# Side-chain replacements in an antibody Fv designed against VacJ

The target is VacJ from Phycisphaerae bacterium, possibly a single domain of the protein.

Target sequence: MQSINRTGVIVRPKQLFVDWLNSLPDDDTNYTLERISTDNLTFLIPEYVSPDGAVDYIRKKHSLIFEWVLWGWITAEEYWPKKRNWKMFNDWFDLEVNSEVFDLVDGDIEKEDL

Starting Fv (heavy chain H: and light chain L:, each numbered sequentially; target residues carry no prefix): VH: EVQLQESGPSLVKPSQTLSLTCSVTGDSITSNSWSWIRKFPGNKLEYMGYIAIEGGADYHPSLKSRISITRDTSKNQYYLQLNSVTTEDTATYYCARFRLDYWGQGTSVTVSS VL: DIVLTQSPATLSVTPGDSVSLSCRASQSVGFKLHWYQQKSHESPRLLIKYVSILDSGIPSRFSGSGSGTDFTLSINSVETEDFGMYFCQQRNNGWWTFGGGTKLEIK

Structure prediction before any mutation:
């Protein structure tokens, strides 16, 4: 088992995100927070001493994160909220910041371009 | 093997700026985060702040108004700047890798008129 | 900030004695508690990480134990090279802090 020099961040939906999902046309699914709060996106960010440092990094990247979450649900960008600012990000998502990340797998972590 | 070495003045006058350099060998400074720590007379250690792997810095709240940590990736060096020093800033200053597993030898700084 | 209180402040022993150094946290730090040794005229050296894991090259006479708020560094049969300062350090979600240190000195 090895430690890696990253902070783990889980992006969890809040009720406003669910409300937006349910506002989309042509989808009769009744999404609930419980139903969509599984298999949340996890991001690796640089290590930080305090959560404030991690949050500051995420704030600088929040547009990218926001778009990636939205794209995972609907690729037609015309349905996305237009502002996608930091206030809306915090209204729509909770961040779980985990300072220690351990790798139980032998061998190197590989990265692929997206 | 990672090695760190502090350099800078050993004497600084009150109200001036303390500037220190940490030279890193055996690791790229862009592959990790890097810390500054100081030890006061009486053996009290204070974690001052760090520069993160992406180049952003974060600082102890009591120092935030007068501290700056920066780096020069082409020289594999990072820097401490502490403004408006007083005699209470007299300490031994250490650079260290983020998780404090490798330390420099330390540099003694006296703030005196 | 999490306060780490180390005791005793000074511990005077004869080589061959076994000793325990205490570190108590003002709130739980889980397993994110580390120990450093600093000998005279040297920089701090990481001894023990995550409460009980010896860093590479640290002699097995050193051991760590504890959890939550109460932690102990033990040295089984102190050697002359062990005299110096010992600091605990926490890496919880708050700003990182060190204990005030315990001086291990020859009696």
């Amino acid at each position: 088992m090895q430690s890696i020099n990253r902070t783990g961040v889980i992006v969890r939906p809040k009720q406003l995100f669910v409300d937006w999902l349910n506002s989309l046309p042509d989808d009769d699914t009744n999404y609930t927070l419980e139903r969509i709060s599984t298999d949340n996106l996890t991001f690796l960010i640089p290590e930080y001493v305090s959560p404030d440092g991690a949050v500051d990094y995420i704030r600088k990247k929040h547009s990218l994160i926001f778009e990636w979450v939205l794209w995972g649900w609907i690729t037609a960008e015309e349905y996305w909220p237009k502002k996608r600012n930091w206030k809306m990000f915090n209204d729509w998502f909770d961040l779980e910041v985990n300072s220690e990340v351990f790798d139980l797998v032998d061998g190197d972590i590989e990265k692929e371009d997206l | 093997e990672v090695q760190l070495q502090e350099s800078g003045p050993s004497l600084v006058k009150p109200s001036q700026t303390l500037s220190l350099t940490c030279s890193v060998t055996g690791d790229s400074i862009t592959s990790n985060s890097w810390s500054w720590i100081r030890k006061f007379p009486g053996n009290k250690l204070e974690y001052m702040g760090y520069i993160a792997i992406e180049g952003g810095a974060d600082y102890h709240p009591s120092l935030k108004s007068r501290i700056s940590i920066t780096r020069d990736t082409s020289k594999n060096q990072y820097y401490l700047q502490l403004n408006s020093v007083t005699t209470e800033d007299t300490a031994t200053y250490y650079c260290a890798r983020f998780r404090l597993d490798y330390w420099g030898q330390g540099t003694s700084v006296t703030v005196s008129s | 900030d999490i306060v780490l209180t180390q005791s005793p402040a000074t511990l005077s022993v004869t080589p061959g004695d076994s000793v325990s150094l205490s570190c108590r946290a003002s709130q739980s730090v889980g397993f994110k508690l580390h120990w450093y040794q600093q000998k005279s005229h040297e920089s701090p050296r990481l001894l023990i990480k995550y409460v009980s894991i010896l860093d590479s090259g640290i002699p097995s006479r050193f051991s760590g134990s504890g959890s939550g708020t109460d932690f102990t560094l033990s040295i089984n049969s102190v050697e002359t090279e062990d005299f110096g300062m010992y600091f605990c350090q926490q890496r919880n979600n708050g700003w990182w802090t060190f204990g005030g240190g315990t001086k291990l000195e020859i009696k």

All structures and effects on binding are estimates from structure prediction, not measurements.

## Step 1. H:S33P and H:F98W

The predicted affinity of the H:S33P, H:F98W variant is lower than that of the starting design, which remains the running best. H:S33 in CDR-H1 only grazes E47, while H:F98 in CDR-H3 packs against E47, Y48 and V49. The variant has no reliable pose. Proline may constrain the backbone, or the larger indole may crowd the target loop, but the two effects cannot be separated.

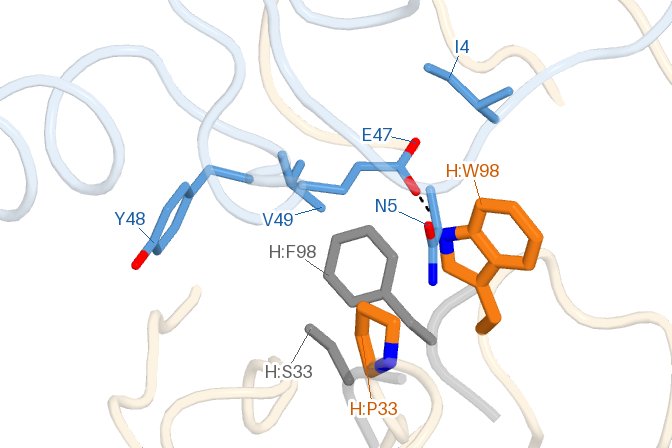
H:F98W and H:S33P near N5, E47, Y48 and V49, with old side chains in gray, new ones in orange and target residues in blue. Each close-up shows one of several predicted models, with close polar atoms joined by dashes; a bond that most other predictions lack is treated as absent in the text.

## Step 2. L:F31L and L:N93H

Compared with the running best, L:F31L with L:N93H produces looser predicted binding, and neither is kept. L:F31 in CDR-L1 has no consistent target contact, and L:N93 in CDR-L3 rests against P51. No confident placement emerges for the variant. A rigid imidazole may fit poorly beside P51, although the loss of the aromatic ring at L:31 could also matter.

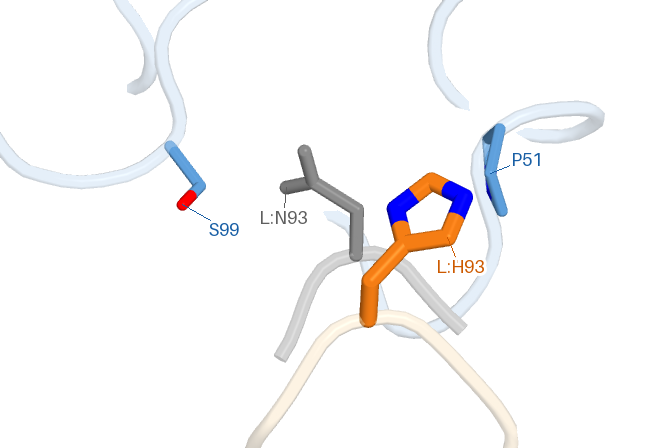
L:N93H with target residues P51 and S99.

## Step 3. H:E54R, H:F98L and L:Y50R

When it comes to H:E54R, H:F98L and L:Y50R together, modelled binding gets worse, and the set is dropped. H:E54 in CDR-H2 hydrogen-bonds to Y48 and packs against Y57. L:Y50 in CDR-L2 hydrogen-bonds to E100 and lies against E100 and F102, while H:F98 covers E47 to V49. The variant's pose is uncertain, plausibly because a charge reversal and the removal of two rings disturb three contact sites at once.

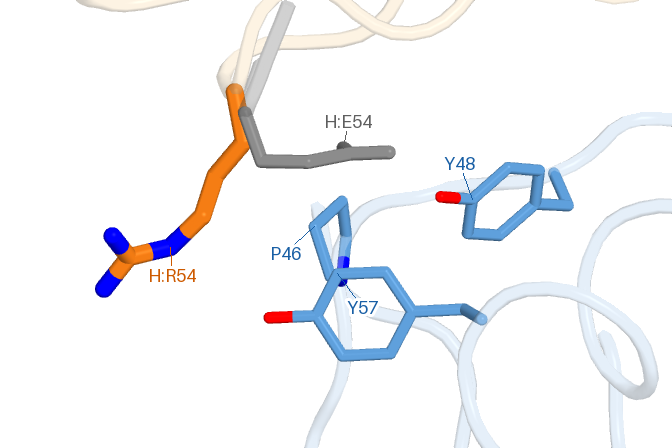
H:E54R with target residues P46, Y48 and Y57.

## Step 4. H:D58N

H:D58N is expected to weaken binding and is not retained. H:D58 in CDR-H2 makes only marginal contact with S50 and G53, yet the asparagine variant cannot be placed with confidence. The two side chains are nearly the same size, so the charge or hydrogen-bond accepting capacity of the carboxylate may matter. The sparse contacts do not themselves explain the result.

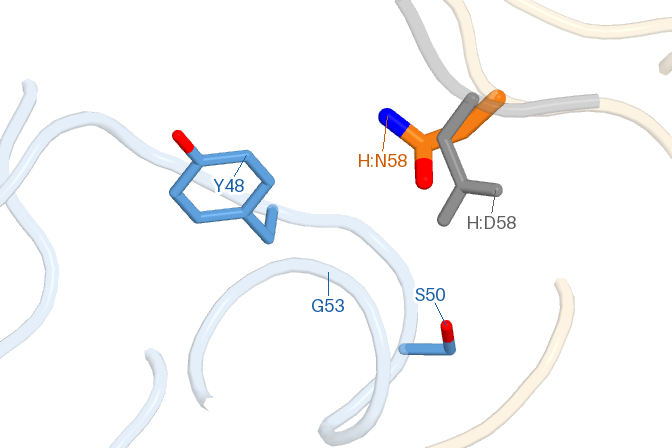
H:D58N with target residues Y48, S50 and G53.

## Step 5. H:S33G

The H:S33G variant's computed affinity is higher than that of the running best, which it replaces. Serine just brushes E47, and glycine makes no persistent target contact, but H:E54 gains packing against Y48. The benefit therefore appears indirect: removing the side chain may give CDR-H1 room or flexibility that lets the neighboring CDR-H2 settle against the target.

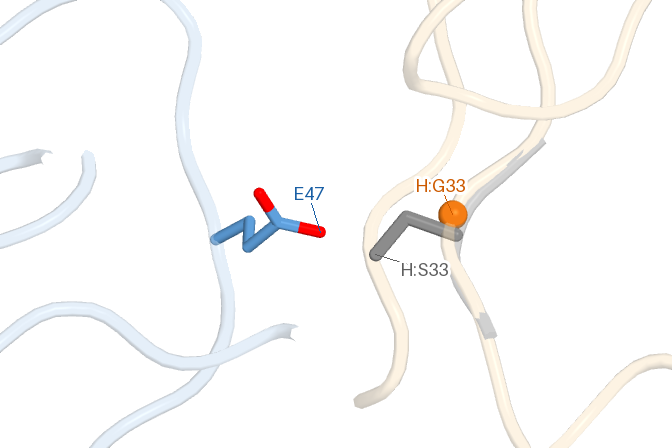
H:S33G with target residue E47.

## Step 6. H:E54G and L:F31Y

H:E54G with L:F31Y produces looser modelled binding than the running best, and both are discarded. H:E54 now packs against P46, Y48 and Y57 and hydrogen-bonds to Y48, while L:F31 has come to rest on F102. The variant lacks a dependable pose. Glycine cannot supply the glutamate's side-chain contacts, which is a likely cost, though the added hydroxyl at L:31 may contribute.

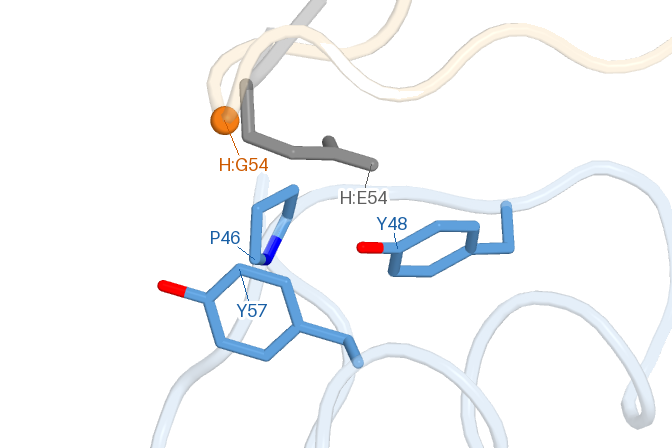
H:E54G with target residues P46, Y48 and Y57.

## Step 7. H:Y50D, H:A52L and H:D58R

With the CDR-H2 replacements H:Y50D, H:A52L and H:D58R, predicted binding gets much worse, and the running best stands. H:Y50 packs against Y48 and V49 and hydrogen-bonds to the V49 backbone. H:A52 touches Y48, and H:D58 lies at the edge of S50. No trustworthy pose results. An acid beside nonpolar V49, extra bulk at H:52 and a reversed charge at H:58 are all possible causes.

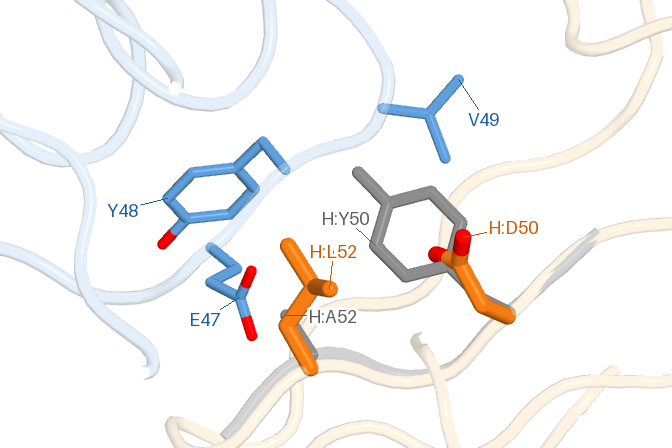
H:Y50D and H:A52L, overlaid on the earlier design's pose, with E47, Y48 and V49.

## Step 8. H:A52L and H:R99Y

H:A52L with H:R99Y is expected to weaken binding sharply, so the pair is set aside. H:R99 in CDR-H3 forms salt bridges with E47 and E100 and hydrogen-bonds to S3 and the I4 backbone. The variant has no well-defined pose. Tyrosine cannot form those salt bridges, but this large loss also shares H:A52L with the previous one, so crowding by leucine near Y48 is a candidate.

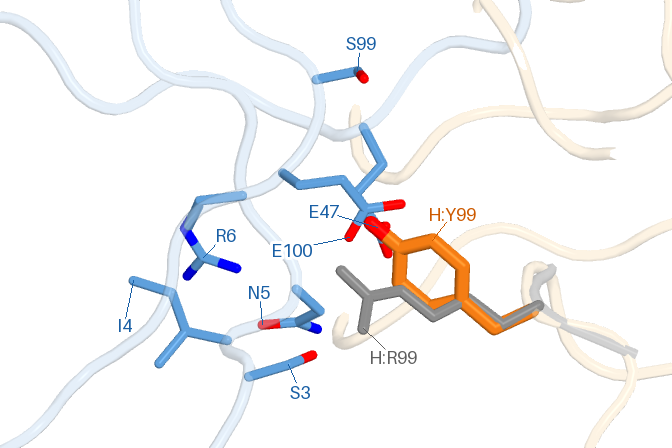
H:R99Y, overlaid on the earlier design's pose, with S3, I4, N5, E47 and E100.

## Step 9. L:K32R

The L:K32R variant's predicted affinity is about the same as that of the running best, and lysine stays. L:K32 in CDR-L1 hydrogen-bonds to S99 and packs against E100. Arginine keeps the hydrogen bond but not the packing. Either long, basic side chain seems adequate here.

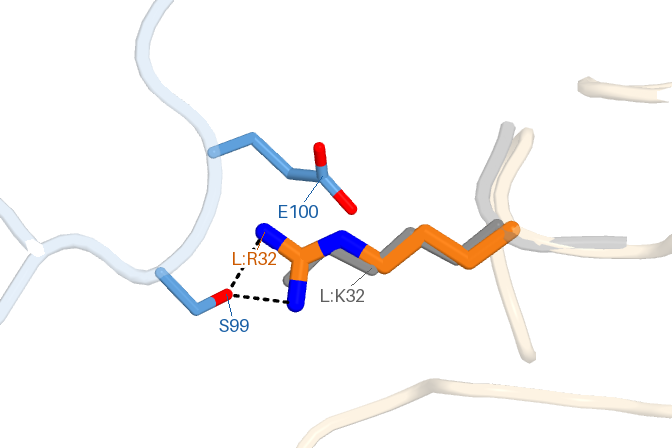
L:K32R with target residues S99 and E100.

## Step 10. H:Y50I and H:A52N

H:Y50I with H:A52N produces much tighter predicted binding and becomes the running best. H:I50 only skims E47 and V49, giving up the tyrosine's packing and backbone hydrogen bond. H:N52 trades alanine's contact with Y48 for packing against P46 and E47 and a hydrogen bond to the E47 backbone.

The surrounding contacts reorganize. The backbones of H:G33 and H:I53 gain hydrogen bonds to E47, and H:I53 also packs against it, while H:E54 and H:F98 lose their contacts with Y48. A smaller residue at H:50 and a polar one at H:52 may together let E47 seat among these hydrogen-bonding groups. Neither replacement is tested alone.

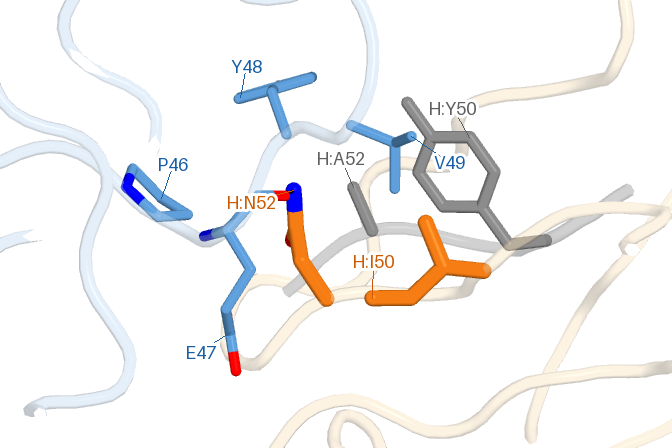
H:A52N and H:Y50I with target residues P46, E47, Y48 and V49.

## Step 11. H:G33V, L:N93D and L:G94V

Turning to H:G33V, L:N93D and L:G94V, computed binding gets far worse, and none is carried forward. The H:G33 backbone hydrogen-bonds to E47. L:N93 now hydrogen-bonds to the V97 backbone and packs against S99, while L:G94 lightly touches V49, S50 and P51. The variant cannot be positioned reliably. Branched valines may not fit where glycines approach the target, and aspartate lacks the hydrogen-bond donor of asparagine's amide.

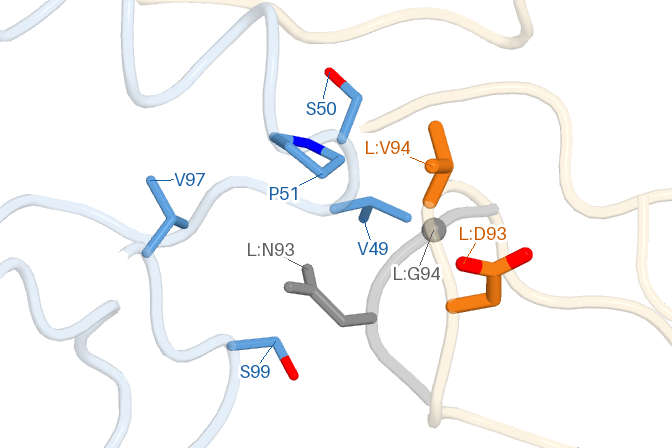
L:N93D and L:G94V, overlaid on the earlier design's pose, with V49, S50, P51, V97 and S99.

## Step 12. H:D58E, L:G94T and L:W96R

H:D58E, L:G94T and L:W96R together are expected to weaken binding greatly and are rejected. H:D58 by now packs against Y48 and hydrogen-bonds to S50 and the backbones of V49 and S50. Glutamate keeps these contacts and adds packing on V49. In CDR-L3, L:T94 makes only faint contact with V49, and L:R96 reduces the tryptophan's packing on V49 to a graze.

The pose shifts, and both H:G33 and H:N52 lose their hold on E47. Replacing a hydrophobic partner of V49 with a charge is a plausible trigger, but the added size at H:58 or L:94 could also displace the target.

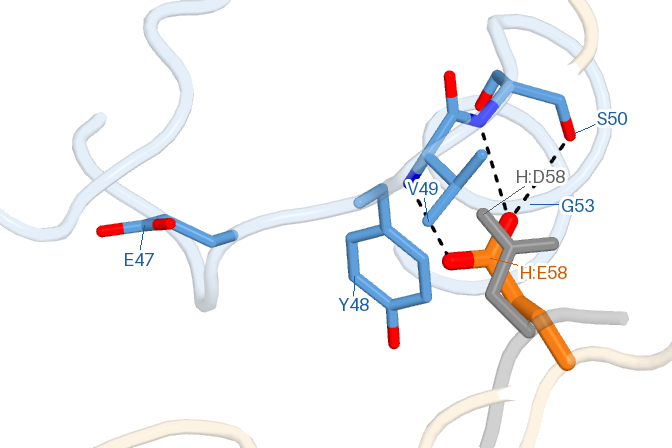
H:D58E with target residues E47, Y48, V49 and S50.

## Step 13. H:I50L and H:R99Y

The H:I50L, H:R99Y variant's modelled affinity roughly equals that of the running best, which is unchanged. H:L50 packs against E47, where isoleucine makes only light contact with E47 and V49. H:R99, no longer in salt bridges, packs against S3 and hydrogen-bonds to S3 and the I4 backbone. H:Y99 instead packs against S3 and N5 and hydrogen-bonds to both backbones. Tyrosine thus appears tolerated in this setting, although opposing effects of the two replacements could cancel.

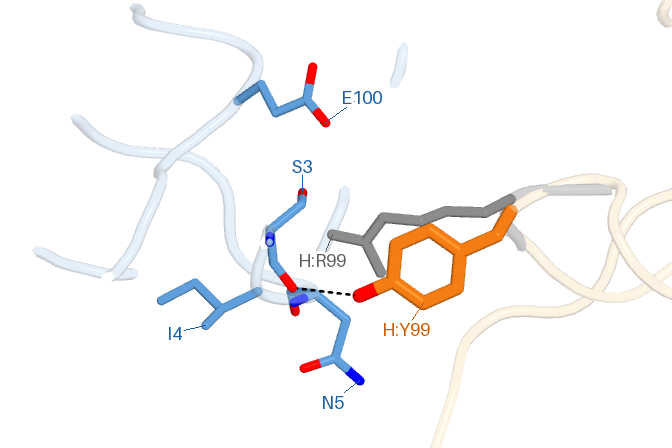
H:R99Y with target residues S3, I4, N5 and E100.

## Step 14. H:N52L and H:F98Y

Compared with the running best, H:N52L with H:F98Y produces far looser predicted binding and is not adopted. H:N52 packs against P46 and E47 and bonds to the E47 backbone, while H:F98 now lies against N5 and E47. The variant yields no credible pose. Leucine cannot make the side-chain hydrogen bond, and every variant with leucine at H:52 is predicted to bind much more weakly. It never appears alone, however, and the new hydroxyl at H:98 may share responsibility.

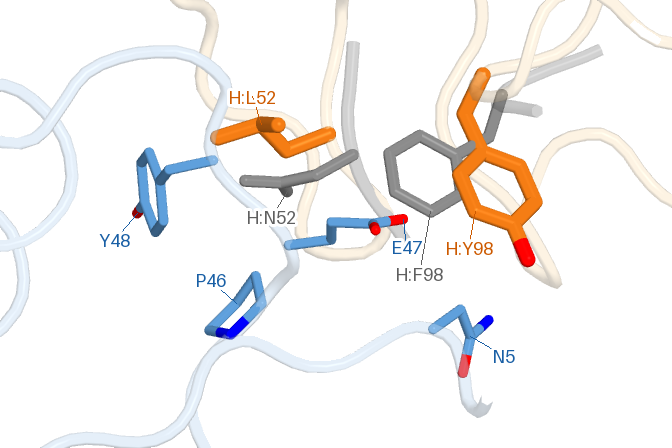
H:N52L and H:F98Y with target residues N5, P46, E47 and Y48.

## Step 15. H:R99Y, L:G30D and L:N93L

With H:R99Y, L:G30D and L:N93L, predicted binding gets better, and all three enter the running best. H:Y99 replaces arginine's contacts at S3 and I4 with hydrogen bonds to the S3 and N5 backbones and packing against N5. H:N32 also gains a hydrogen bond to N5. L:L93 gives up the bond to the V97 backbone but packs against P51, V97 and S99, a partly nonpolar surface that suits leucine. Neither residue at L:30 in CDR-L1 contacts the target consistently. Since H:R99Y brings no net gain alongside H:I50L, the wider packing at L:93 is a reasonable explanation, though it is not isolated.

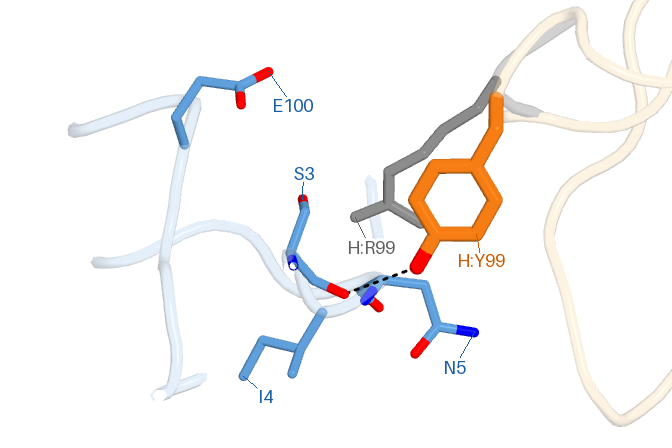
H:R99Y with target residues S3, I4, N5 and E100.

## Final design

The best design overall carries H:S33G, H:Y50I, H:A52N, H:R99Y, L:G30D and L:N93L. It is predicted to bind much more tightly than the starting Fv, with moderate confidence in the modelled interface.

Final sequence: VH: EVQLQESGPSLVKPSQTLSLTCSVTGDSITSNGWSWIRKFPGNKLEYMGIINIEGGADYHPSLKSRISITRDTSKNQYYLQLNSVTTEDTATYYCARFYLDYWGQGTSVTVSS VL: DIVLTQSPATLSVTPGDSVSLSCRASQSVDFKLHWYQQKSHESPRLLIKYVSILDSGIPSRFSGSGSGTDFTLSINSVETEDFGMYFCQQRNLGWWTFGGGTKLEIK

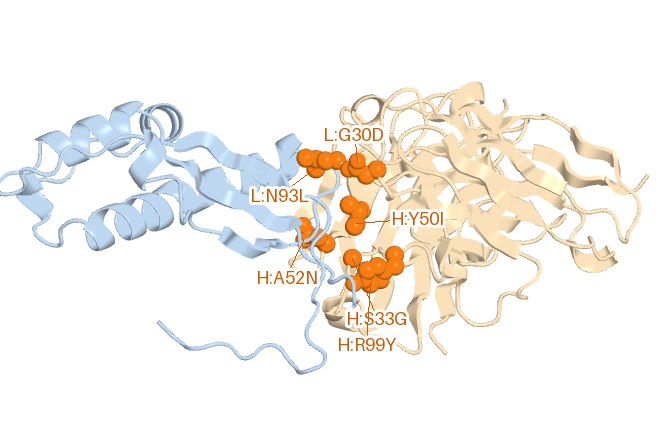
The final complex, with the target in pale blue, the binder in pale orange and side chains that differ from the start as orange spheres.

## What the predictions favor against VacJ

The predictions favor a binder that holds the target segment from P46 to P51. Around E47, they favor glycine at H:33, an aliphatic residue at H:50 and asparagine at H:52, with further backbone hydrogen bonding from H:I53 and packing from H:F98. V49 is covered by the aromatic rings of H:Y47, L:W95 and L:W96 and bonds to the backbone of L:G94. Acidic side chains suit H:54, beside Y57, and H:58, beside S50.

On the flanks, tyrosine at H:99 joins H:S31 and H:N32 in engaging N5, and leucine at L:93 spans P51, V97 and S99. L:Y50, L:F31 and a basic residue at L:32 meet the loop from S99 to F102.

The predictions disfavor leucine at H:52, proline or valine at H:33, branched residues at L:94, arginine at L:96, replacing H:F98, and removing the carboxylate at H:54 or H:58. Only the warning at H:58 rests on a single replacement; the others are inferred from combinations.